# Nanobody substitutions against a heavy-metal-associated domain

The surface this nanobody covers runs across the strands of a Bacteroidota heavy-metal-associated domain-containing protein, taking in an acidic loop and one side of a helix. All structures and binding effects here come from computation rather than experiment.

Target: METQTVEVFKTNVKQKRQAKRLLNILSQQFPLCRINFDLEDCDKILRVEGNNIRHEKITALVTGHGYRCDILE

Starting nanobody: QVQLQESGGGLVQPGGSLRLSCAASGDTLFIPKMGWYRQAPGHQRELVAVKRYSSGAKYTESVKGRFTISRDNARKMVYLQMNSLKPEDTAVYYCNARAYTGPVSVDDEDEYWGQGTQVTVSS

A model of the two together, with the target as the first chain:
């Protein structure tokens, strides 16, 4: 009963270096997920695709590193 | 792989309107960028309009105020509403999309194209 879903977040991450650091952290915590940033989007999109994604853990981790992270509908 | 299918082209008189649609399909739940390009005989393919997932749209100058791009992200659709059409808008219109190249990345995208739909503005 595996279901692939995608969660999309608005962030305030502006620099590629910051995004790459967060991706390293996120990929260690979510090693089976596909994780991408789109900094060219004005919402500085973080996208996480995988099985059984807990969006609260993602937002807590990103905000814990000093960035804003809100679910997009 | 992303597949793109355009529809809505046709023949219209100057001052008329058309609405183009493009459906994306394939093995992706998320498409960061979609847009429209056009190519007239004897001209290079040019950007018409582009829209990212949640950002505002960008338009080439010659269509600003007349064309409106919109997206339905859940259905992976992009639309181009073309109003006040002129003969110089005659072209083949191509849907374009960008998708992420790898499972973990920042701003790293592959580009995909549709087959095109003809728009002809003539009396």
């Amino acid at each position: 009963m595996e279901t692939q879903t995608v969660e999309v977040f608005k962030t305030n991450v502006k620099q590629k270096r910051q995004a790459k650091r967060l991706l390293n952290i996120l990929s260690q915590q979510f090693p089976l997920c596909r994780i991408n940033f789109d900094l060219e989007d004005c919402d500085k999109i973080l996208r996480v695709e995988g099985n059984n994604i807990r969006h609260e853990k993602i937002t807590a981790l990103v905000t814990g590193h000093g960035y804003r992270c809100d679910i997009l509908e | 792989q992303v597949q793109l299918q355009e529809s809505g082209g046709g023949l219209v008189q100057p001052g008329g309107s058309l609405r183009l649609s493009c459906a994306a399909s394939g093995d992706t739940l998320f498409i960061p960028k979609m847009g429209w390009y056009r190519q007239a005989p004897g001209h290079q393919r040019e950007l018409v309009a582009v829209k990212r997932y949640s950002s505002g749209a960008k338009y080439t100058e010659s269509v600003k105020g007349r064309f409106t791009i919109s997206r339905d992200n859940a259905r992976k659709m992009v639309y181009l509403q073309m109003n006040s059409l002129k003969p110089e808008d005659t072209a083949v219109y191509y849907c374009n999309a960008r998708a992420y190249t790898g499972p973990v990345s920042v701003d790293d995208e592959d580009e995909y194209w549709g087959q095109g739909t003809q728009v002809t503005v003539s009396s």

Numbering is sequential along each chain, not by an antibody scheme. Substitutions are always in the nanobody, and each mutant is compared with the template, the best design so far.

## 1. L29I, Y53F, S105Y

Predicted affinity decreases sharply, and the mutant has no reliable pose. In the template, CDR3's Ser105 pairs its backbone with target Ile35 and Phe37 and hydrogen bonds to Asn36. Tyrosine may be too bulky there, though the CDR1 and CDR2 changes could also contribute.

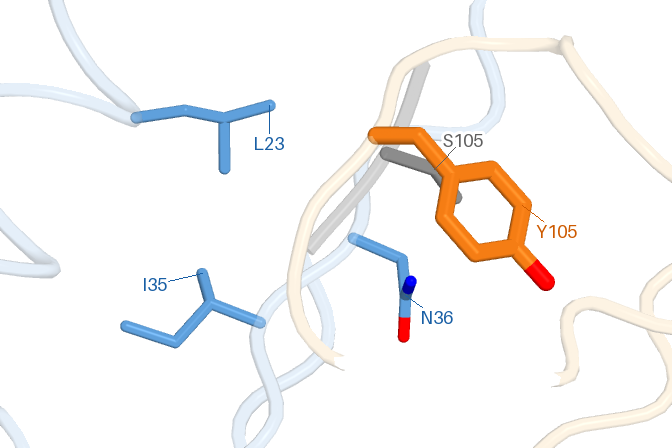
S105Y near target Leu23, Ile35 and Asn36, with the old side chain gray, the new one orange and target residues blue. Here and below, any dashes link polar atoms that lie close in one sampled model; only those that persist from model to model count as bonds in the text.

## 2. L29T, P103I

This pair is computed to be unfavorable. CDR1's Leu29 rests on target Gln4, Thr5, Val6 and Glu49, while the smaller threonine reaches only Val6. Ile103 keeps proline's contacts with target Arg34 and Ile35, but may hold CDR3 less rigidly.

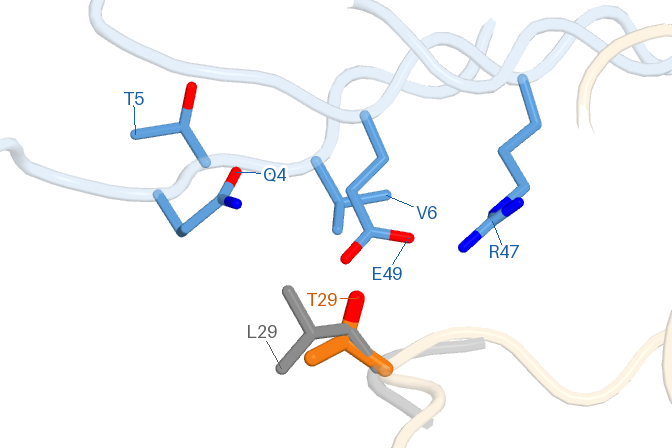
L29T with target Gln4, Thr5, Val6, Arg47 and Glu49.

## 3. S55Q, P103I

Predicted affinity decreases, with no dependable placement of the nanobody. The template's Ser55, in CDR2, hydrogen bonds to target Asp41 and the Cys42 backbone. Glutamine may be too long for that, but P103I is an equally possible cause.

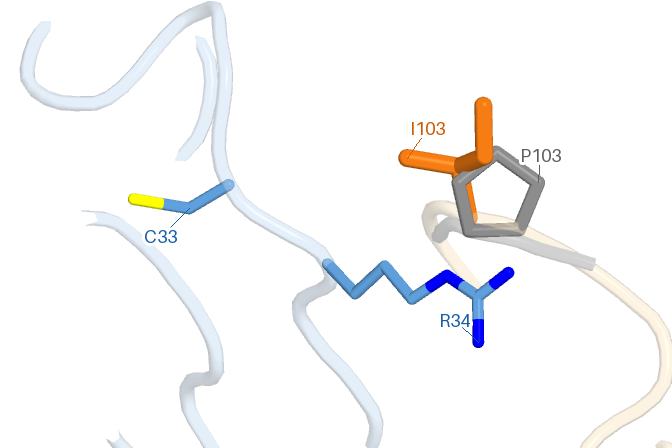
P103I beside target Cys33 and Arg34.

## 4. L29G, Y53G

The two glycines are computed to be strongly unfavorable, and the pose is uncertain. They remove the side chains through which Leu29 meets the target's first strand and Tyr53 meets target Val8, and probably loosen both loops.

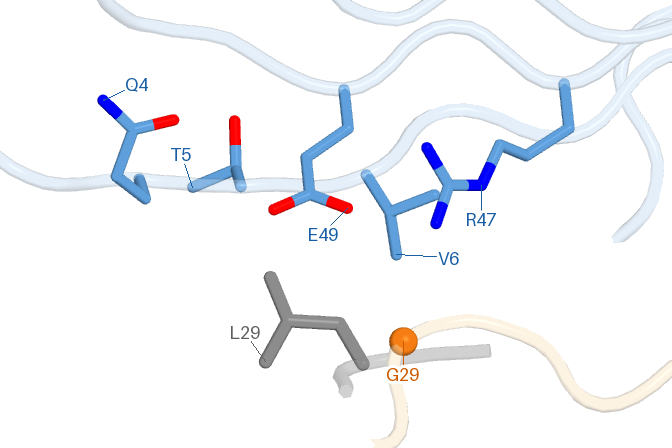
L29G, overlaid on the template's pose, with target Gln4, Thr5, Val6, Arg47 and Glu49.

## 5. Y100A

Predicted affinity increases. CDR3's Tyr100 lies against target Asn36 and Arg47, whereas alanine only grazes Asn36. Removing the ring seems to make room for CDR1: Phe30 gains target Asn36 and Asp38, and Pro32 gains Asp38, although Leu29 leaves the first strand. This mutant becomes the template.

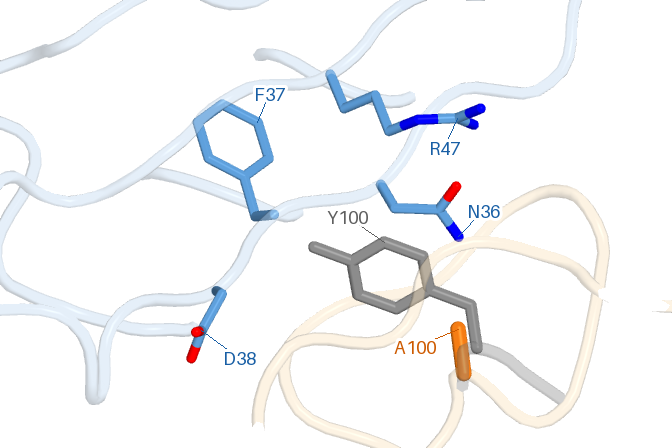
Y100A with target Asn36, Phe37, Asp38 and Arg47.

## 6. F30L, S54R

Here predicted affinity decreases steeply. Leu30 keeps target Arg47 but loses the ring's contacts with Asn36 and Asp38. Arg54 gives up serine's hydrogen bonds to target Asp41 and Asp43 and reaches the Glu73 backbone instead. Positive charge alone evidently does not secure the acidic loop.

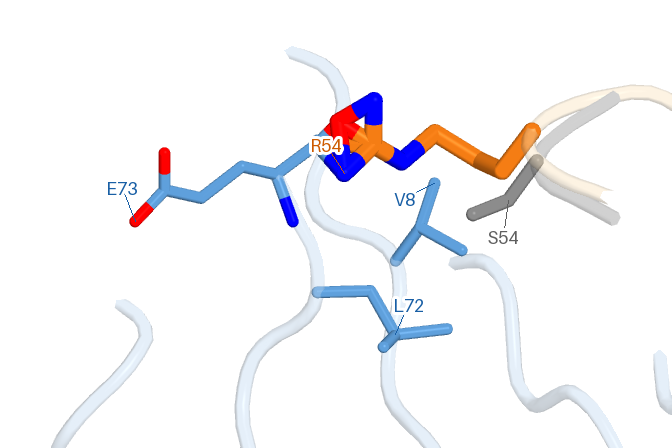
S54R with target Val8, Leu72 and Glu73, the old binder overlaid on the new pose.

## 7. L29A, Y53R

The combination is computed to be very unfavorable. Position 29 has only glancing contacts before and after. Arg53 keeps target Val8 and adds Ile45 and hydrogen bonds to Asp41 and Glu73, but loses tyrosine's contact with Leu72. Ser55 also loses a hydrogen bond to target Asp41. A charged side chain may suit this nonpolar patch poorly.

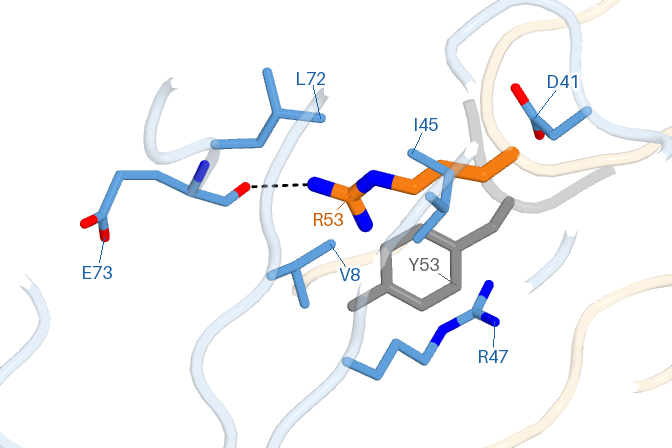
Y53R with target Val8, Asp41, Ile45, Arg47, Leu72 and Glu73.

## 8. Y53K, P103W, V106L

Predicted affinity decreases greatly, and no trustworthy pose emerges. The template's Val106 nestles among target Lys16, Ala19, Lys20, Phe37 and Leu39, where leucine might not fit. Losing the ring at 53 or adding bulk at 103 could matter as much.

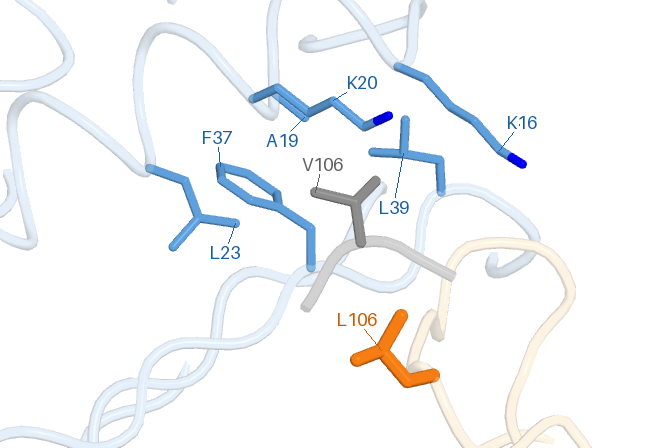
V106L, overlaid on the template's pose, with target Lys16, Ala19, Lys20, Leu23, Phe37 and Leu39.

## 9. Y53L, D107R

These substitutions are computed to be unfavorable. Asp107 sits near the like charges of target Asp38 and Glu40, but also hydrogen bonds to the Phe37 and Leu39 backbone. Arginine merely brushes Glu40, while Leu53 trades target Val8 and Leu72 for Ile45 and Asp41. The pose shifts, and Gly102 and Pro103 lose their backbone hydrogen bonds, which may outweigh any relief of repulsion.

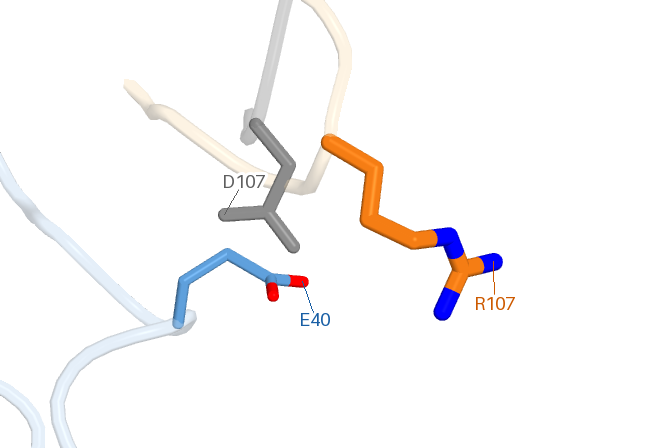
D107R near target Glu40, the old binder overlaid on the new pose.

## 10. V104T, S105P, V106I

A large decrease in predicted affinity follows, with the pose unresolved. Proline lacks the backbone NH available to Ser105 for strand pairing. Threonine also adds polarity where Val104 meets target Leu23, and isoleucine may crowd the Val106 site.

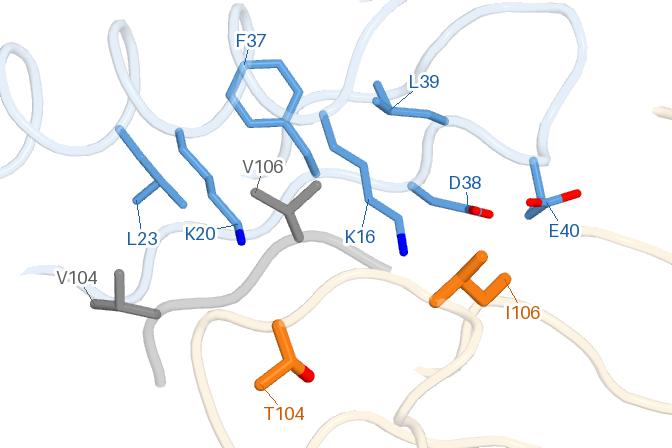
V106I and V104T, overlaid on the template's pose, with target Lys16, Lys20, Leu23 and Phe37 through Glu40.

## 11. F30W, P32K

Together these are computed to be favorable. Trp30 keeps target Asn36, Asp38 and Arg47 and adds Ile45. Lys32 retains proline's contact with target Asp38, now with a complementary charge, and hydrogen bonds to the Phe37 backbone. Both carry forward, despite Ser55 losing its bonds to target Asp41.

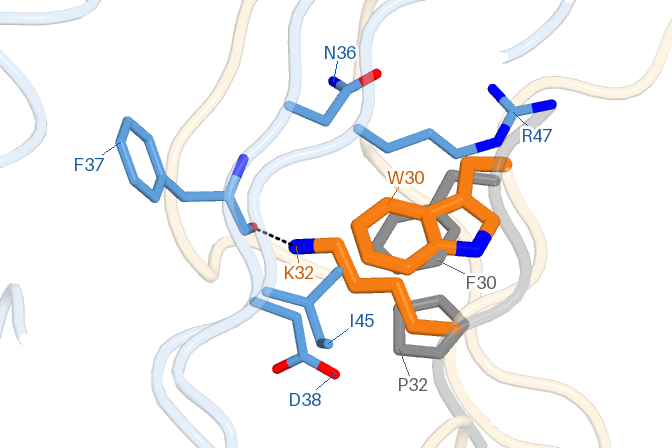
F30W and P32K with target Asn36, Phe37, Asp38, Ile45 and Arg47.

## 12. T28S

Predicted affinity is essentially unchanged. CDR1's Thr28 hydrogen bonds to target Arg34 through its backbone, and serine also bonds to that residue, so the methyl group seems dispensable. Ser55 regains target Asp41, but the template stays as it is.

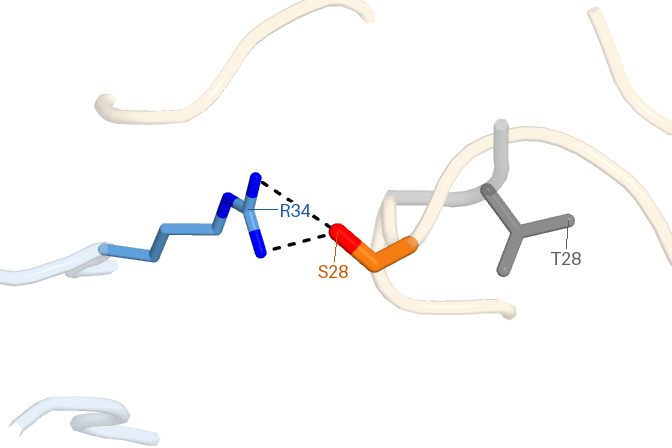
T28S beside target Arg34.

## 13. T28S, L29A, R98L

This time predicted affinity increases, and all three enter the template. Positions 28 and 29 loosen their hold on target Arg34, and CDR3 position 98 has no stable target contact as either residue. Elsewhere, Ser55 gains packing against target Cys42 and Val104 against Ser27, while Glu109 is no longer near Asp38's like charge. Since T28S alone is neutral, an indirect effect involving L29A or R98L is plausible.

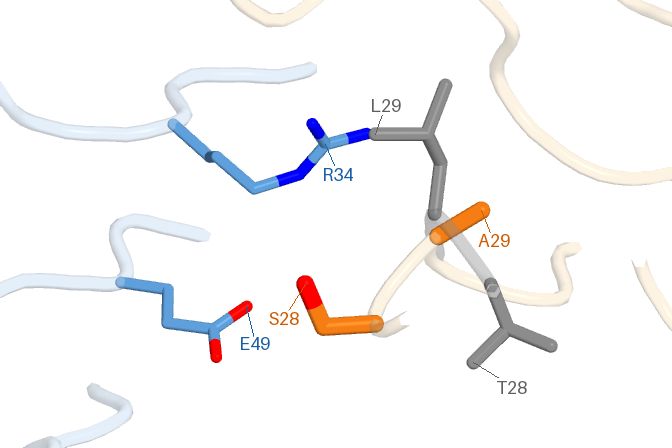
T28S and L29A with target Arg34 and Glu49.

## 14. W30F, G56A, P103A

The trio is computed to be favorable and becomes the template. Phe30 keeps tryptophan's partners except target Phe37, Ala103 preserves the backbone bond to target Ile35, and CDR2's Ala56 makes no lasting contact. Ser28 gains hydrogen bonds to target Arg34 and Glu49, and Ala100 settles against Asn36. No single substitution can be credited.

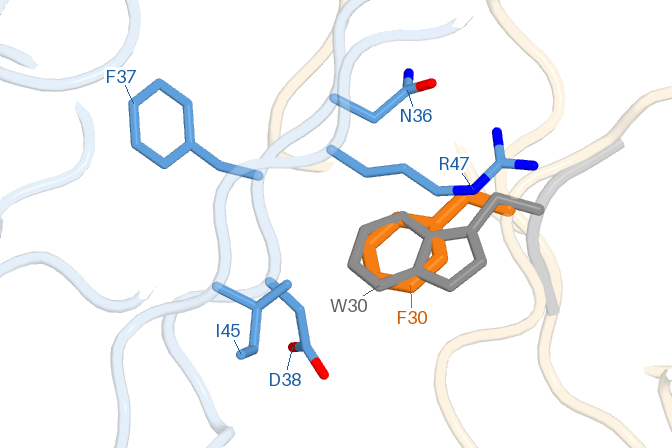
W30F with target Asn36, Phe37, Asp38, Ile45 and Arg47.

## 15. S28G, S55K

Predicted affinity decreases markedly. Gly28 keeps the backbone bond to target Arg34 but has no hydroxyl for Glu49. Lys55 loses serine's hydrogen bond and packing with target Cys42 and finds no steady partner, suggesting that a short polar side chain fits better.

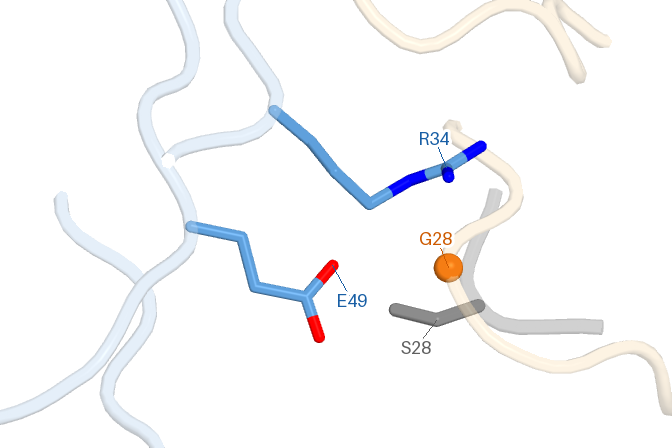
S28G with target Arg34 and Glu49.

## 16. R52Y, S54Y

The two tyrosines are computed to be highly unfavorable. CDR2's Arg52 forms a salt bridge with target Asp38, whereas Tyr52 only skims Asp41. Tyr54 exchanges hydrogen bonds to target Asp41 and Asp43 for packing on Val8 and Leu72. It may displace neighboring Tyr53, which loses target Asp41, Ile45 and Leu72.

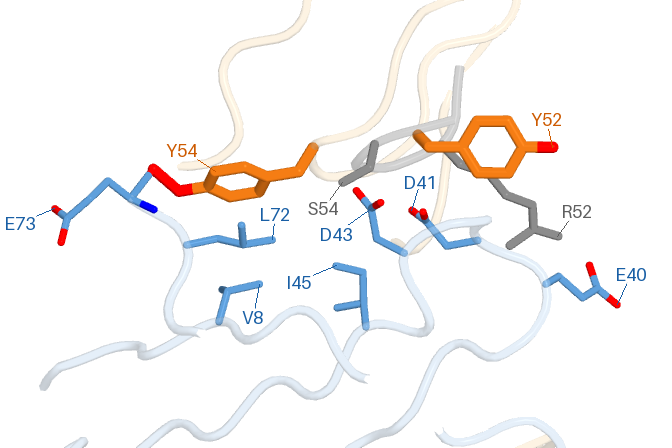
S54Y and R52Y with target Val8, Glu40, Asp41, Asp43, Ile45, Leu72 and Glu73.

## What this target wants

The best design is mutant 14, carrying T28S, L29A, P32K, G56A, R98L, Y100A and P103A. Its interface is modelled confidently, and its predicted affinity is far above the starting nanobody's.

Final nanobody: QVQLQESGGGLVQPGGSLRLSCAASGDSAFIKKMGWYRQAPGHQRELVAVKRYSSAAKYTESVKGRFTISRDNARKMVYLQMNSLKPEDTAVYYCNALAATGAVSVDDEDEYWGQGTQVTVSS

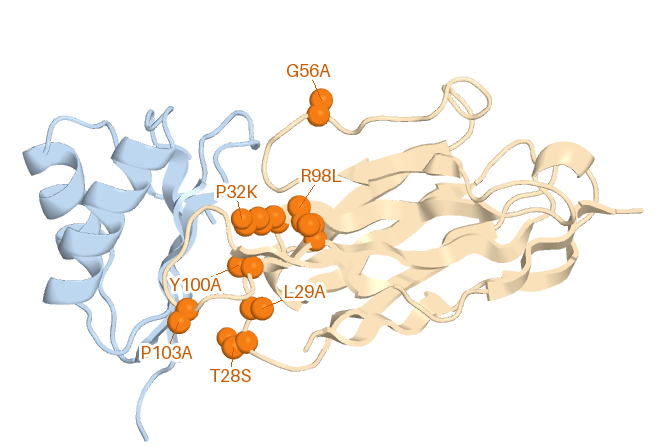
The final complex, with the target pale blue, the binder pale orange and side chains differing from the start as orange spheres.

The predictions favor a CDR3 whose backbone pairs with the target's Ile35–Phe37 strand through Ala103 and Ser105. Compact nonpolar Val104 and Val106 lie against the helix, and Asp107 ends up in a salt bridge with target Lys16. A small residue at 100, the only gain isolated by a single substitution, appears to let an aromatic at 30 cover target Asn36, Asp38 and Arg47.

At the acidic loop, the models prefer Arg52 and Lys32 beside target Asp38, with short serines at 54 and 55 for hydrogen bonding. Tyr53 covers target Val8, Ile45 and Leu72, and Ser28 bonds to target Arg34 and Glu49.

The predictions argue against long or bulky residues at 54 and 55, losing the rings at 30 or 53, reversing the charge at 107, and tyrosine or proline at 105. These warnings all come from combined substitutions, so each is an inference.